Edits to a minibinder against a Pseudomonas DUF3757 protein

The target is a DUF3757 domain-containing protein from Pseudomonas, and the sequence shown may be one domain of it.

Target sequence: MHKLLILSAFTTLAYAGGALADSCPNASDITQKPMGQGFAYTAPGGWSGDNPVADEGDIKSFKFTAVKLNTEVALCDFEGSGPMAGARLALREAKTPDQGDWKDGFCKSGSNNPQDCTFK

The site spans several strands and neighbouring loops, mixing nonpolar side chains with charged ones. The binder has 65 residues and meets it with two helices and an N-terminal loop.

Starting binder: QSLSDLYEPESIEAFVQFLYEKFFKAKAAGDKKLMRQLKKKARKLLKVAQNDPELVEMIKEVLNN

Folding the sequences together gives this model.
Amino acid sequence: MHKLLILSAFTTLAYAGGALADSCPNASDITQKPMGQGFAYTAPGGWSGDNPVADEGDIKSFKFTAVKLNTEVALCDFEGSGPMAGARLALREAKTPDQGDWKDGFCKSGSNNPQDCTFK
Amino acid sequence: QSLSDLYEPESIEAFVQFLYEKFFKAKAAGDKKLMRQLKKKARKLLKVAQNDPELVEMIKEVLNN
Repeated sequence: MHKLLILSAFTTLAYAGGALADSCPNASDITQKPMGQGFAYTAPGGWSGDNPVADEGDIKSFKFTAVKLNTEVALCDFEGSGPMAGARLALREAKTPDQGDWKDGFCKSGSNNPQDCTFK
Repeated sequence: QSLSDLYEPESIEAFVQFLYEKFFKAKAAGDKKLMRQLKKKARKLLKVAQNDPELVEMIKEVLNN
């Protein structure tokens, strides 16, 4: 009897855990386009939302604050400085809570880090 | 309470309701700087809401106070 068992093999399958859970986009990855009034916001992964009262400079102040998961849509909330500054970016996909302080499909982030609220 | 927490994604009605609530809270608190800032937002909203008489009336109530 020996401990020479093959410990190896498939065990070192390179862990690719990052591909298993999602989070909201980083605020720095949000881009804007003018619309008739205000701005349209998009981010990688198909996230989009509009703010008809936004100012051009608001985007520089955006910070992630929360996620809300409804049955068919995920909503990523970003607050900006100043009144009515911010964006709610939507992705029309069914997601379920993963890690974070989830309550009824809602997760707040006090650190402004999207990784505080993961989903899949 | 931030704009992004109130309602479904960005309907004009949601923005007008948020504006209205925020303005009259600011008025009750005597926050004249915030009232003035919200009136600037109200003028922007008026341009996109002009086809809805109920929303226009709410926005004008903000502008006239």

At the start, target M84 lies against binder L3, F15, F18, L19, L38 and K41. Target P52 touches binder I12 and F15, and target P83 touches binder L34 and Q37. Binder K41 and K44 rest on target V53 and form salt bridges with target D55. All structures and effects reported here come from computational prediction, not measurement.

Variant 1. F18R likely favors complex formation. This helix 1 position leans on target M84 as either phenylalanine or arginine, so the local contact does not explain the gain. The binder shifts on the target, and its loop residue Y7 picks up hydrogen bonds with target N70 and the D104 backbone, along with packing against G105. The benefit may come from this new placement. F18R is kept, and the variant becomes the current lead.

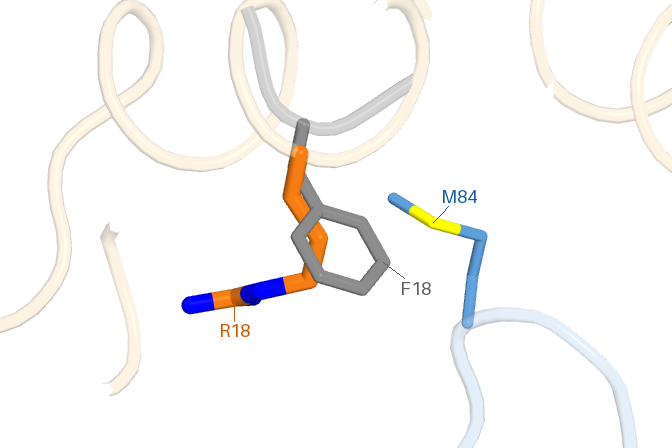
F18R beside target M84, with the old side chain in gray, the new one in orange and the target in blue. The close-ups each come from a single predicted structure, whose polar contacts are dashed; the text follows the consensus of the predictions, so the two can differ.

Variant 2. Quick pass on E8Y: it seems to hurt predicted binding. In the binder's loop, E8 makes a hydrogen bond from its backbone to target R88. Tyrosine instead bonds to the backbone of target A85 and lies against A85 and G86. The pose moves, bringing binder F15 onto target V53 and pulling binder Y7 off target N70, D104 and G105. Accommodating the large ring may cost more than its contacts return. E8 stays.

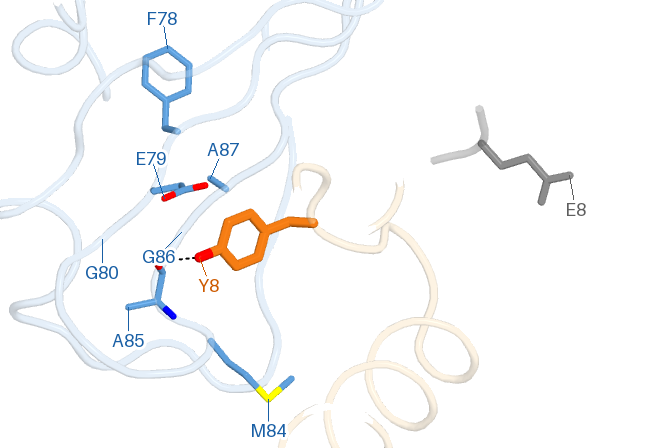
E8Y near target F78 to G80 and M84 to A87, with the old binder laid onto the new pose.

Variant 3. With F15W included, the binder is expected to track the current lead closely. Tryptophan keeps this helix 1 position against target N51 and P52 and also reaches M84, while binder Y7 lets go of target K68, D104 and G105. This pose apparently has room for a larger aromatic ring, with no net benefit. The edit is not carried forward.

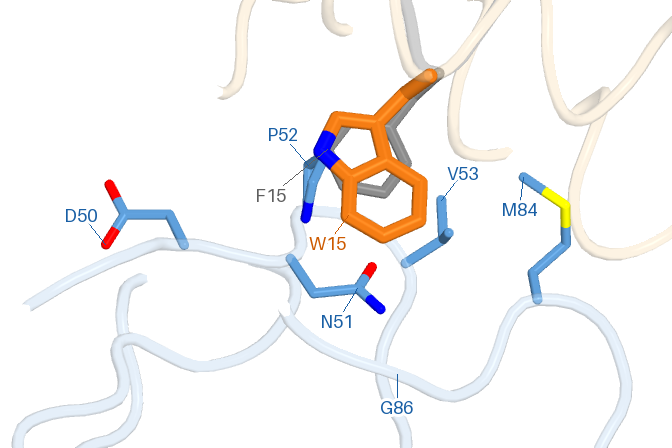
F15W among target D50, N51, P52, V53, M84 and G86.

Variant 4. The E8S form of the binder is predicted to grip the target far more tightly. The backbone at position 8 trades its hydrogen bond to target R88 for one to target D50, and the pose shifts. Binder Y7 leaves target K68, N70 and D104, settles against target M35 and Q37, and bonds to the backbone of that glutamine. A small, neutral serine plausibly lets the loop approach acidic D50, where glutamate would be repelled and tyrosine might be too bulky. The current lead is now F18R/E8S.

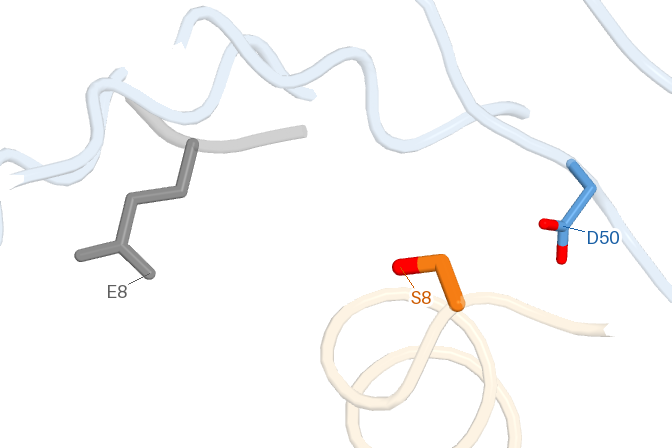
E8S beside target D50, with the old binder laid onto the new pose.

Variant 5. K22A likely disfavors complex formation, and by a wide margin. Binder K22, in helix 1, only grazes target P83 and M84, and alanine makes no lasting contact. The larger change is a helical turn away: binder R18 loses its salt bridge with target D77, and its hydrogen bond to the target A87 backbone gives way to one with A85. The lysine may act indirectly, by helping to position R18 or by adding positive charge near an acidic patch. K22 stays.

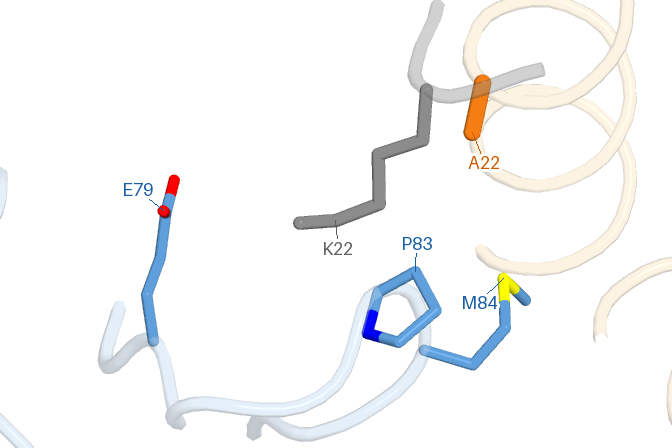
K22A with target E79, P83 and M84.

Variant 6. A quick look at Y7P: it seems to hurt modelled binding badly. Binder Y7 nestles against target M35, Q37, D50 and P52 and bonds to the target Q37 backbone, whereas proline only brushes target R92. Helix 1 also suffers, with binder E10 coming off target L75 and binder A14 off target R88. Proline removes the aromatic ring and restricts the backbone, and either change could unseat the loop. The edit is dropped.

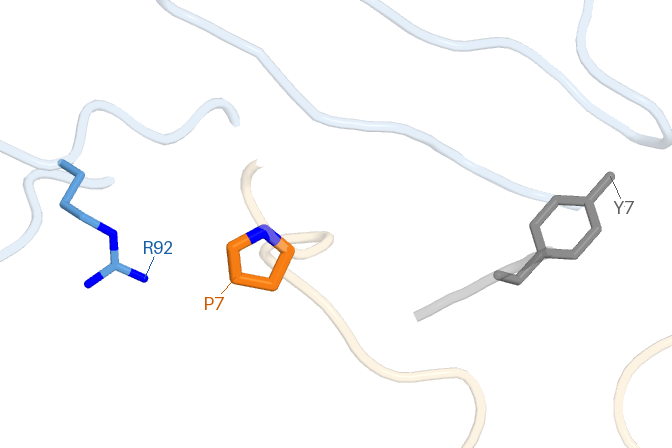
Y7P and target R92, with the old binder laid onto the new pose.

Variant 7. With L19I in place, predicted binding stays close to that of the current lead. Both isomers rest against target M84 from helix 1. Binder K22 gains contact with M84, while binder Q37 leaves target P83 and binder R18 loses its bond to the target A87 backbone. An aliphatic side chain of the same size appears to serve equally well. L19 is retained.

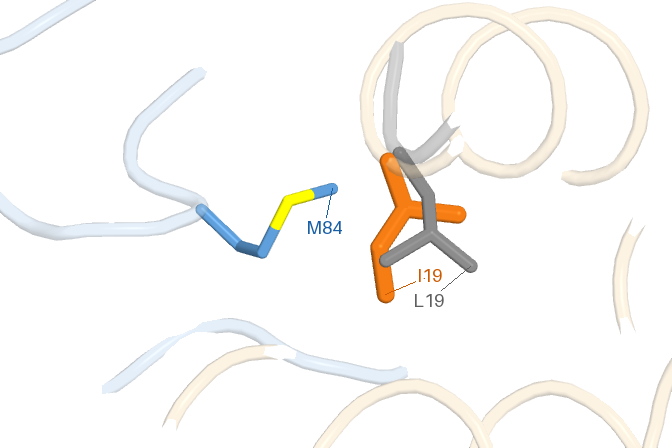
L19I beside target M84.

Variant 8. The R18A form is predicted to hold the target far less tightly. In the current lead, binder R18 forms a salt bridge with target D77 and hydrogen bonds to the backbone of target F78 and A87, despite the nearby positive charge of target R88. Alanine supplies none of this and just skims target M84. Binder E10 and F15 also lose their packing on target L75 and A87, respectively. The arginine seems to be a polar anchor for helix 1, and it stays.

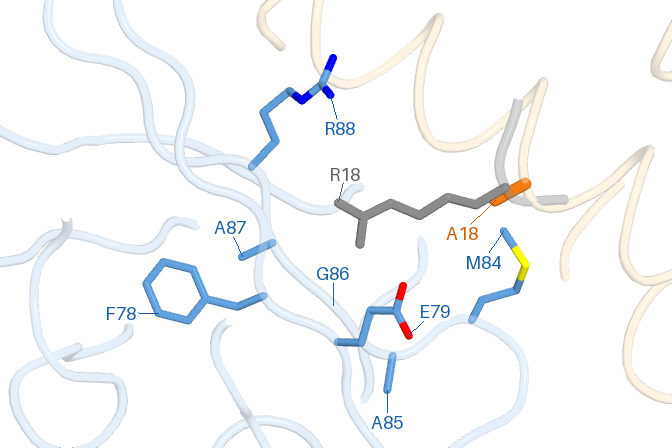
R18A with target F78, E79 and M84 to R88.

Variant 9. R18H likely disfavors complex formation strongly. Like alanine, histidine makes only glancing contact with target M84 and replaces none of the arginine's bonds. Binder S8 loses its hydrogen bond to target D50, and binder E10 its salt bridge with target R92. A new bond from binder K22 to the target P83 backbone does not compensate. Histidine is shorter and mostly neutral, which suggests that this position needs reach and charge as well as polarity. The current lead stands.

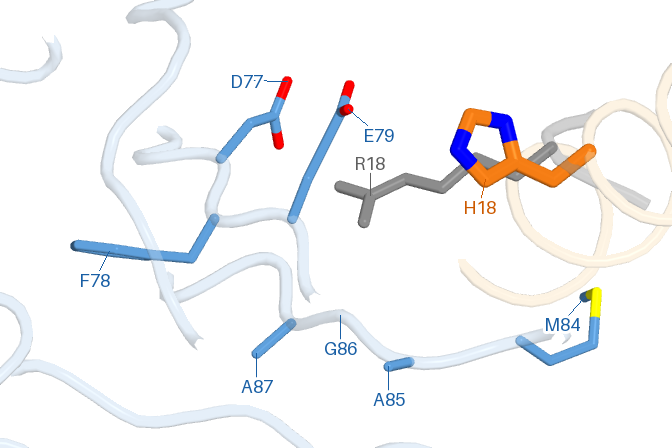
R18H with target D77 to E79 and M84 to A87.

Variant 10. Quick pass on F15H: it seems to weaken predicted binding greatly. Binder F15 lies against target N51, M84, G86 and A87. Histidine keeps N51 but turns to target P52 and a hydrogen bond with the D50 backbone. Binder R18 meanwhile switches its salt bridge from target D77 to E79. The smaller, more polar ring probably fits the surface around M84 and A87 poorly. F15 stays.

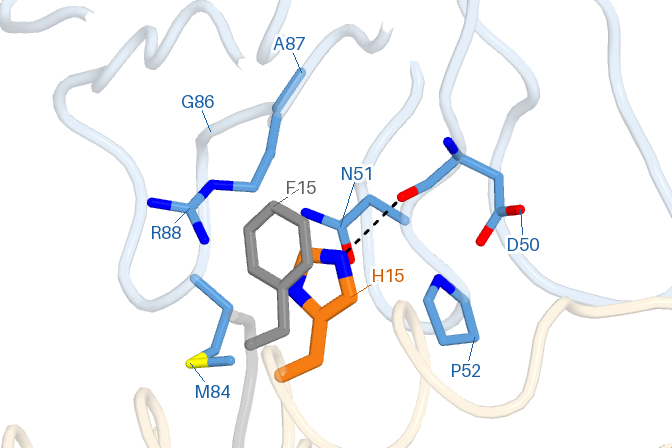
F15H among target D50 to P52, M84 and G86 to R88.

Variant 11. With Q37M included, the binder is expected to perform much like the current lead. This helix 2 residue touches target P83 as either glutamine or methionine, suggesting that the contact does not depend on the amide. Binder R18 loses its bond to the target A87 backbone, as in variant 7, so that bond alone looks dispensable. The edit is not kept.

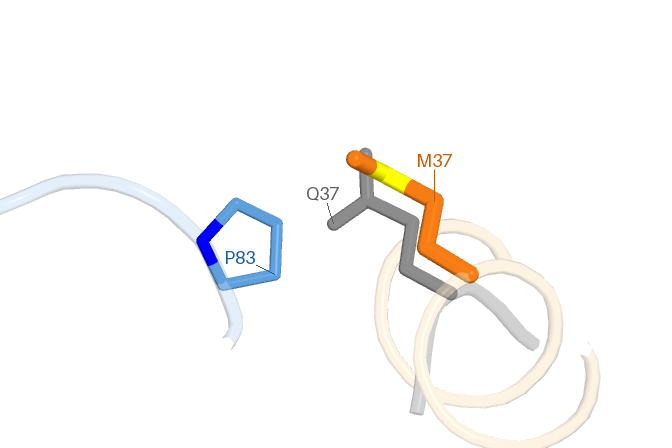
Binder edit Q37M beside target P83.

Variant 12. The L38I form is modelled as gripping the target about as tightly as the current lead. Leucine reaches from helix 2 to target P83 and M84, while isoleucine keeps no consistent contact. The bond from binder R18 to target A87 again disappears. Packing at position 38 therefore seems to contribute little. L38 remains.

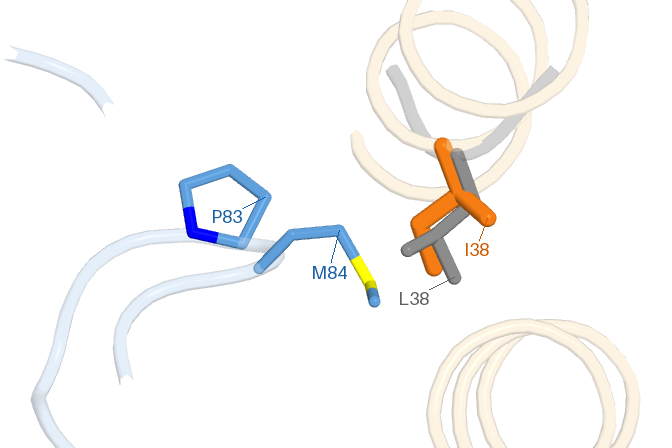
L38I with target P83 and M84.

Variant 13. F15Y likely disfavors complex formation to a large degree. Tyrosine still touches target N51 and M84, adds P52 and bonds to the G86 backbone, but no longer lies against A87. Binder S8 and S11 lose contacts with target D50, and binder E10 leaves target L75. Making room for the hydroxyl may displace the start of helix 1. Tryptophan is tolerated in variant 3, but that is in the pose preceding E8S. Phenylalanine is retained.

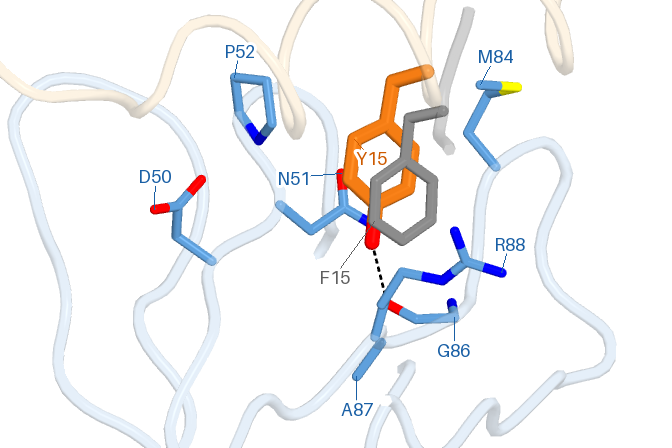
F15Y among target D50 to P52, M84 and G86 to R88.

Variant 14. A quick look at L19V: it seems to hurt computed binding. Valine still meets target M84, but binder Q37 comes off target P83, and binder R18 moves away from target A87 and R88. L19I shares most of these losses without a penalty, so the contacts do not fully explain the result. Valine, one carbon smaller, may cover M84 less well. L19 stays.

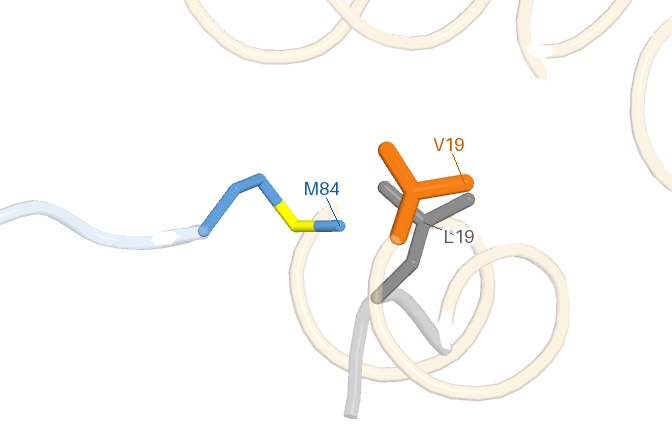
L19V beside target M84.

Variant 15. With L38F in place, the binder is predicted to keep pace with the current lead. Phenylalanine lies against target P83 and M84 as leucine does, while neighbouring binder Q37 loses its contact with P83. Together with L38I, this points to a position that accepts several hydrophobic shapes. The edit is not carried forward.

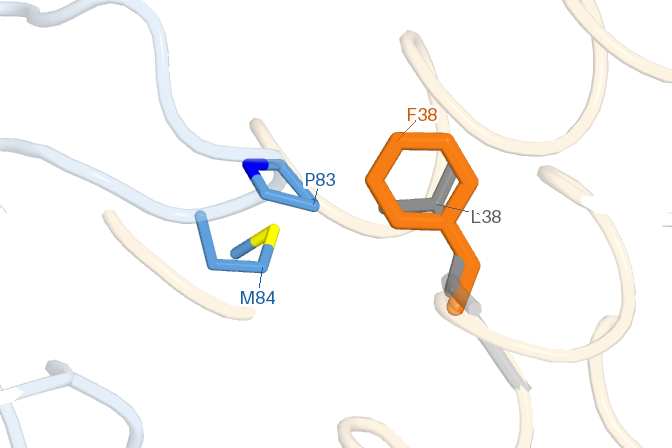
L38F with target P83 and M84.

Variant 16. The Y7H form is expected to grip the target much less tightly. Histidine gives up the tyrosine's contacts with target M35, Q37, D50 and P52 and scarcely reaches target R92. The binder shifts, separating its S8 from target D50 and its E10 from target L75 and R92. Since histidine and proline both lose this site, the likelier cause is the missing phenol ring, more than proline's rigidity alone. Y7 stays.

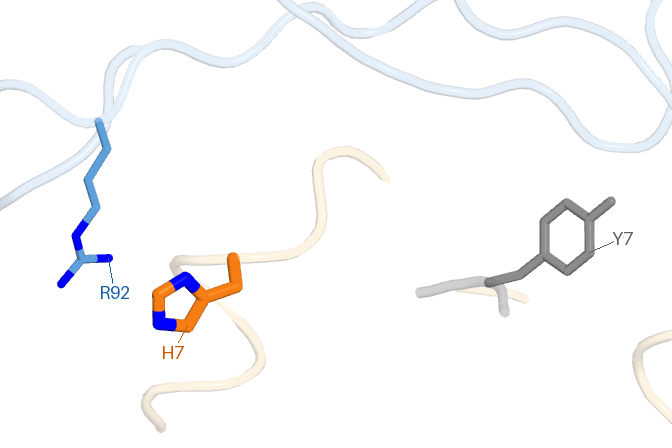
Y7H and target R92, with the old binder laid onto the new pose.

Variant 17. F15R likely disfavors complex formation severely. The variant cannot be placed on the target with confidence, so its new contacts are unknown. The edit replaces a ring seated against target N51, M84, G86 and A87 with a flexible, charged chain. Burying that charge close to binder R18 is plausibly costly. The edit is dropped.

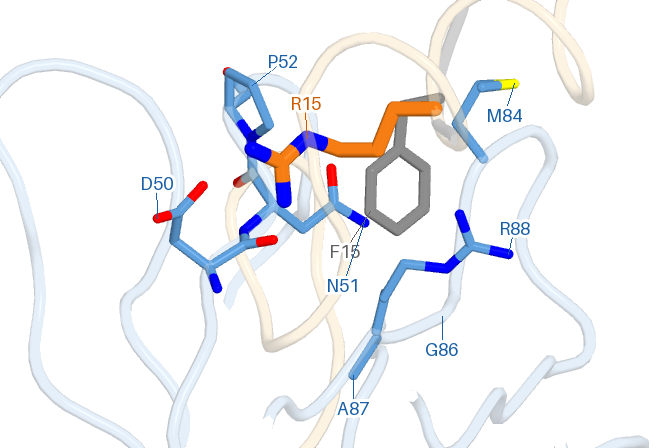
F15R laid onto the earlier design's pose, with target D50 to P52, M84 and G86 to R88.

The best design overall is F18R/E8S, from variant 4. It is predicted to bind far better than the start, and its interface is modelled with confidence.

Final binder: QSLSDLYSPESIEAFVQRLYEKFFKAKAAGDKKLMRQLKKKARKLLKVAQNDPELVEMIKEVLNN

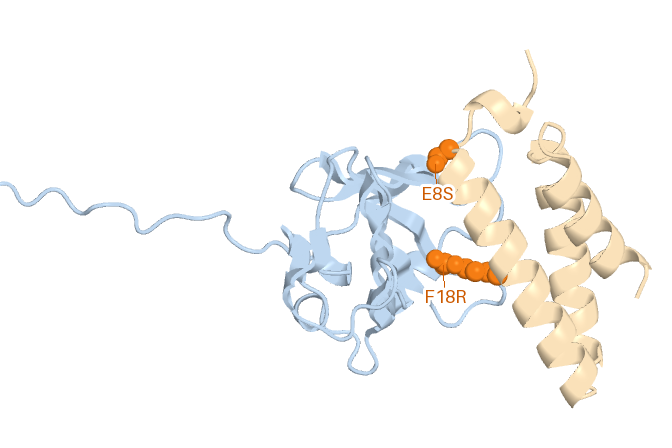
The whole final complex, with the target in pale blue, the binder in pale orange and the side chains changed by F18R/E8S as orange spheres.

The predictions favor a binder whose interface rests on positions 7, 15 and 18. Position 7 calls for tyrosine, lying against target M35, Q37, D50 and P52, with a small, neutral serine at 8 so that the loop backbone can bond to D50. Position 15 calls for phenylalanine against target N51, M84, G86 and A87. Position 18 calls for arginine, which reaches target D77 and the nearby backbone. In support, the predictions favor lysine at 22, despite its slight direct contact, and leucine or isoleucine at 19 over target M84.

On helix 2, binder positions 37 and 38 accept the substitutions tried without predicted gain. Binder K41 pairs with target D55, and binder L45 and V48 cover target P52, though no variant tests them. The changes that the predictions disfavor are proline or histidine at 7, tyrosine or the original glutamate at 8, histidine, tyrosine or arginine at 15, alanine or histidine at 18, valine at 19 and alanine at 22. Several of these add a hydrogen bond and still fare worse, so a new contact needs to be weighed against what it displaces elsewhere in the interface.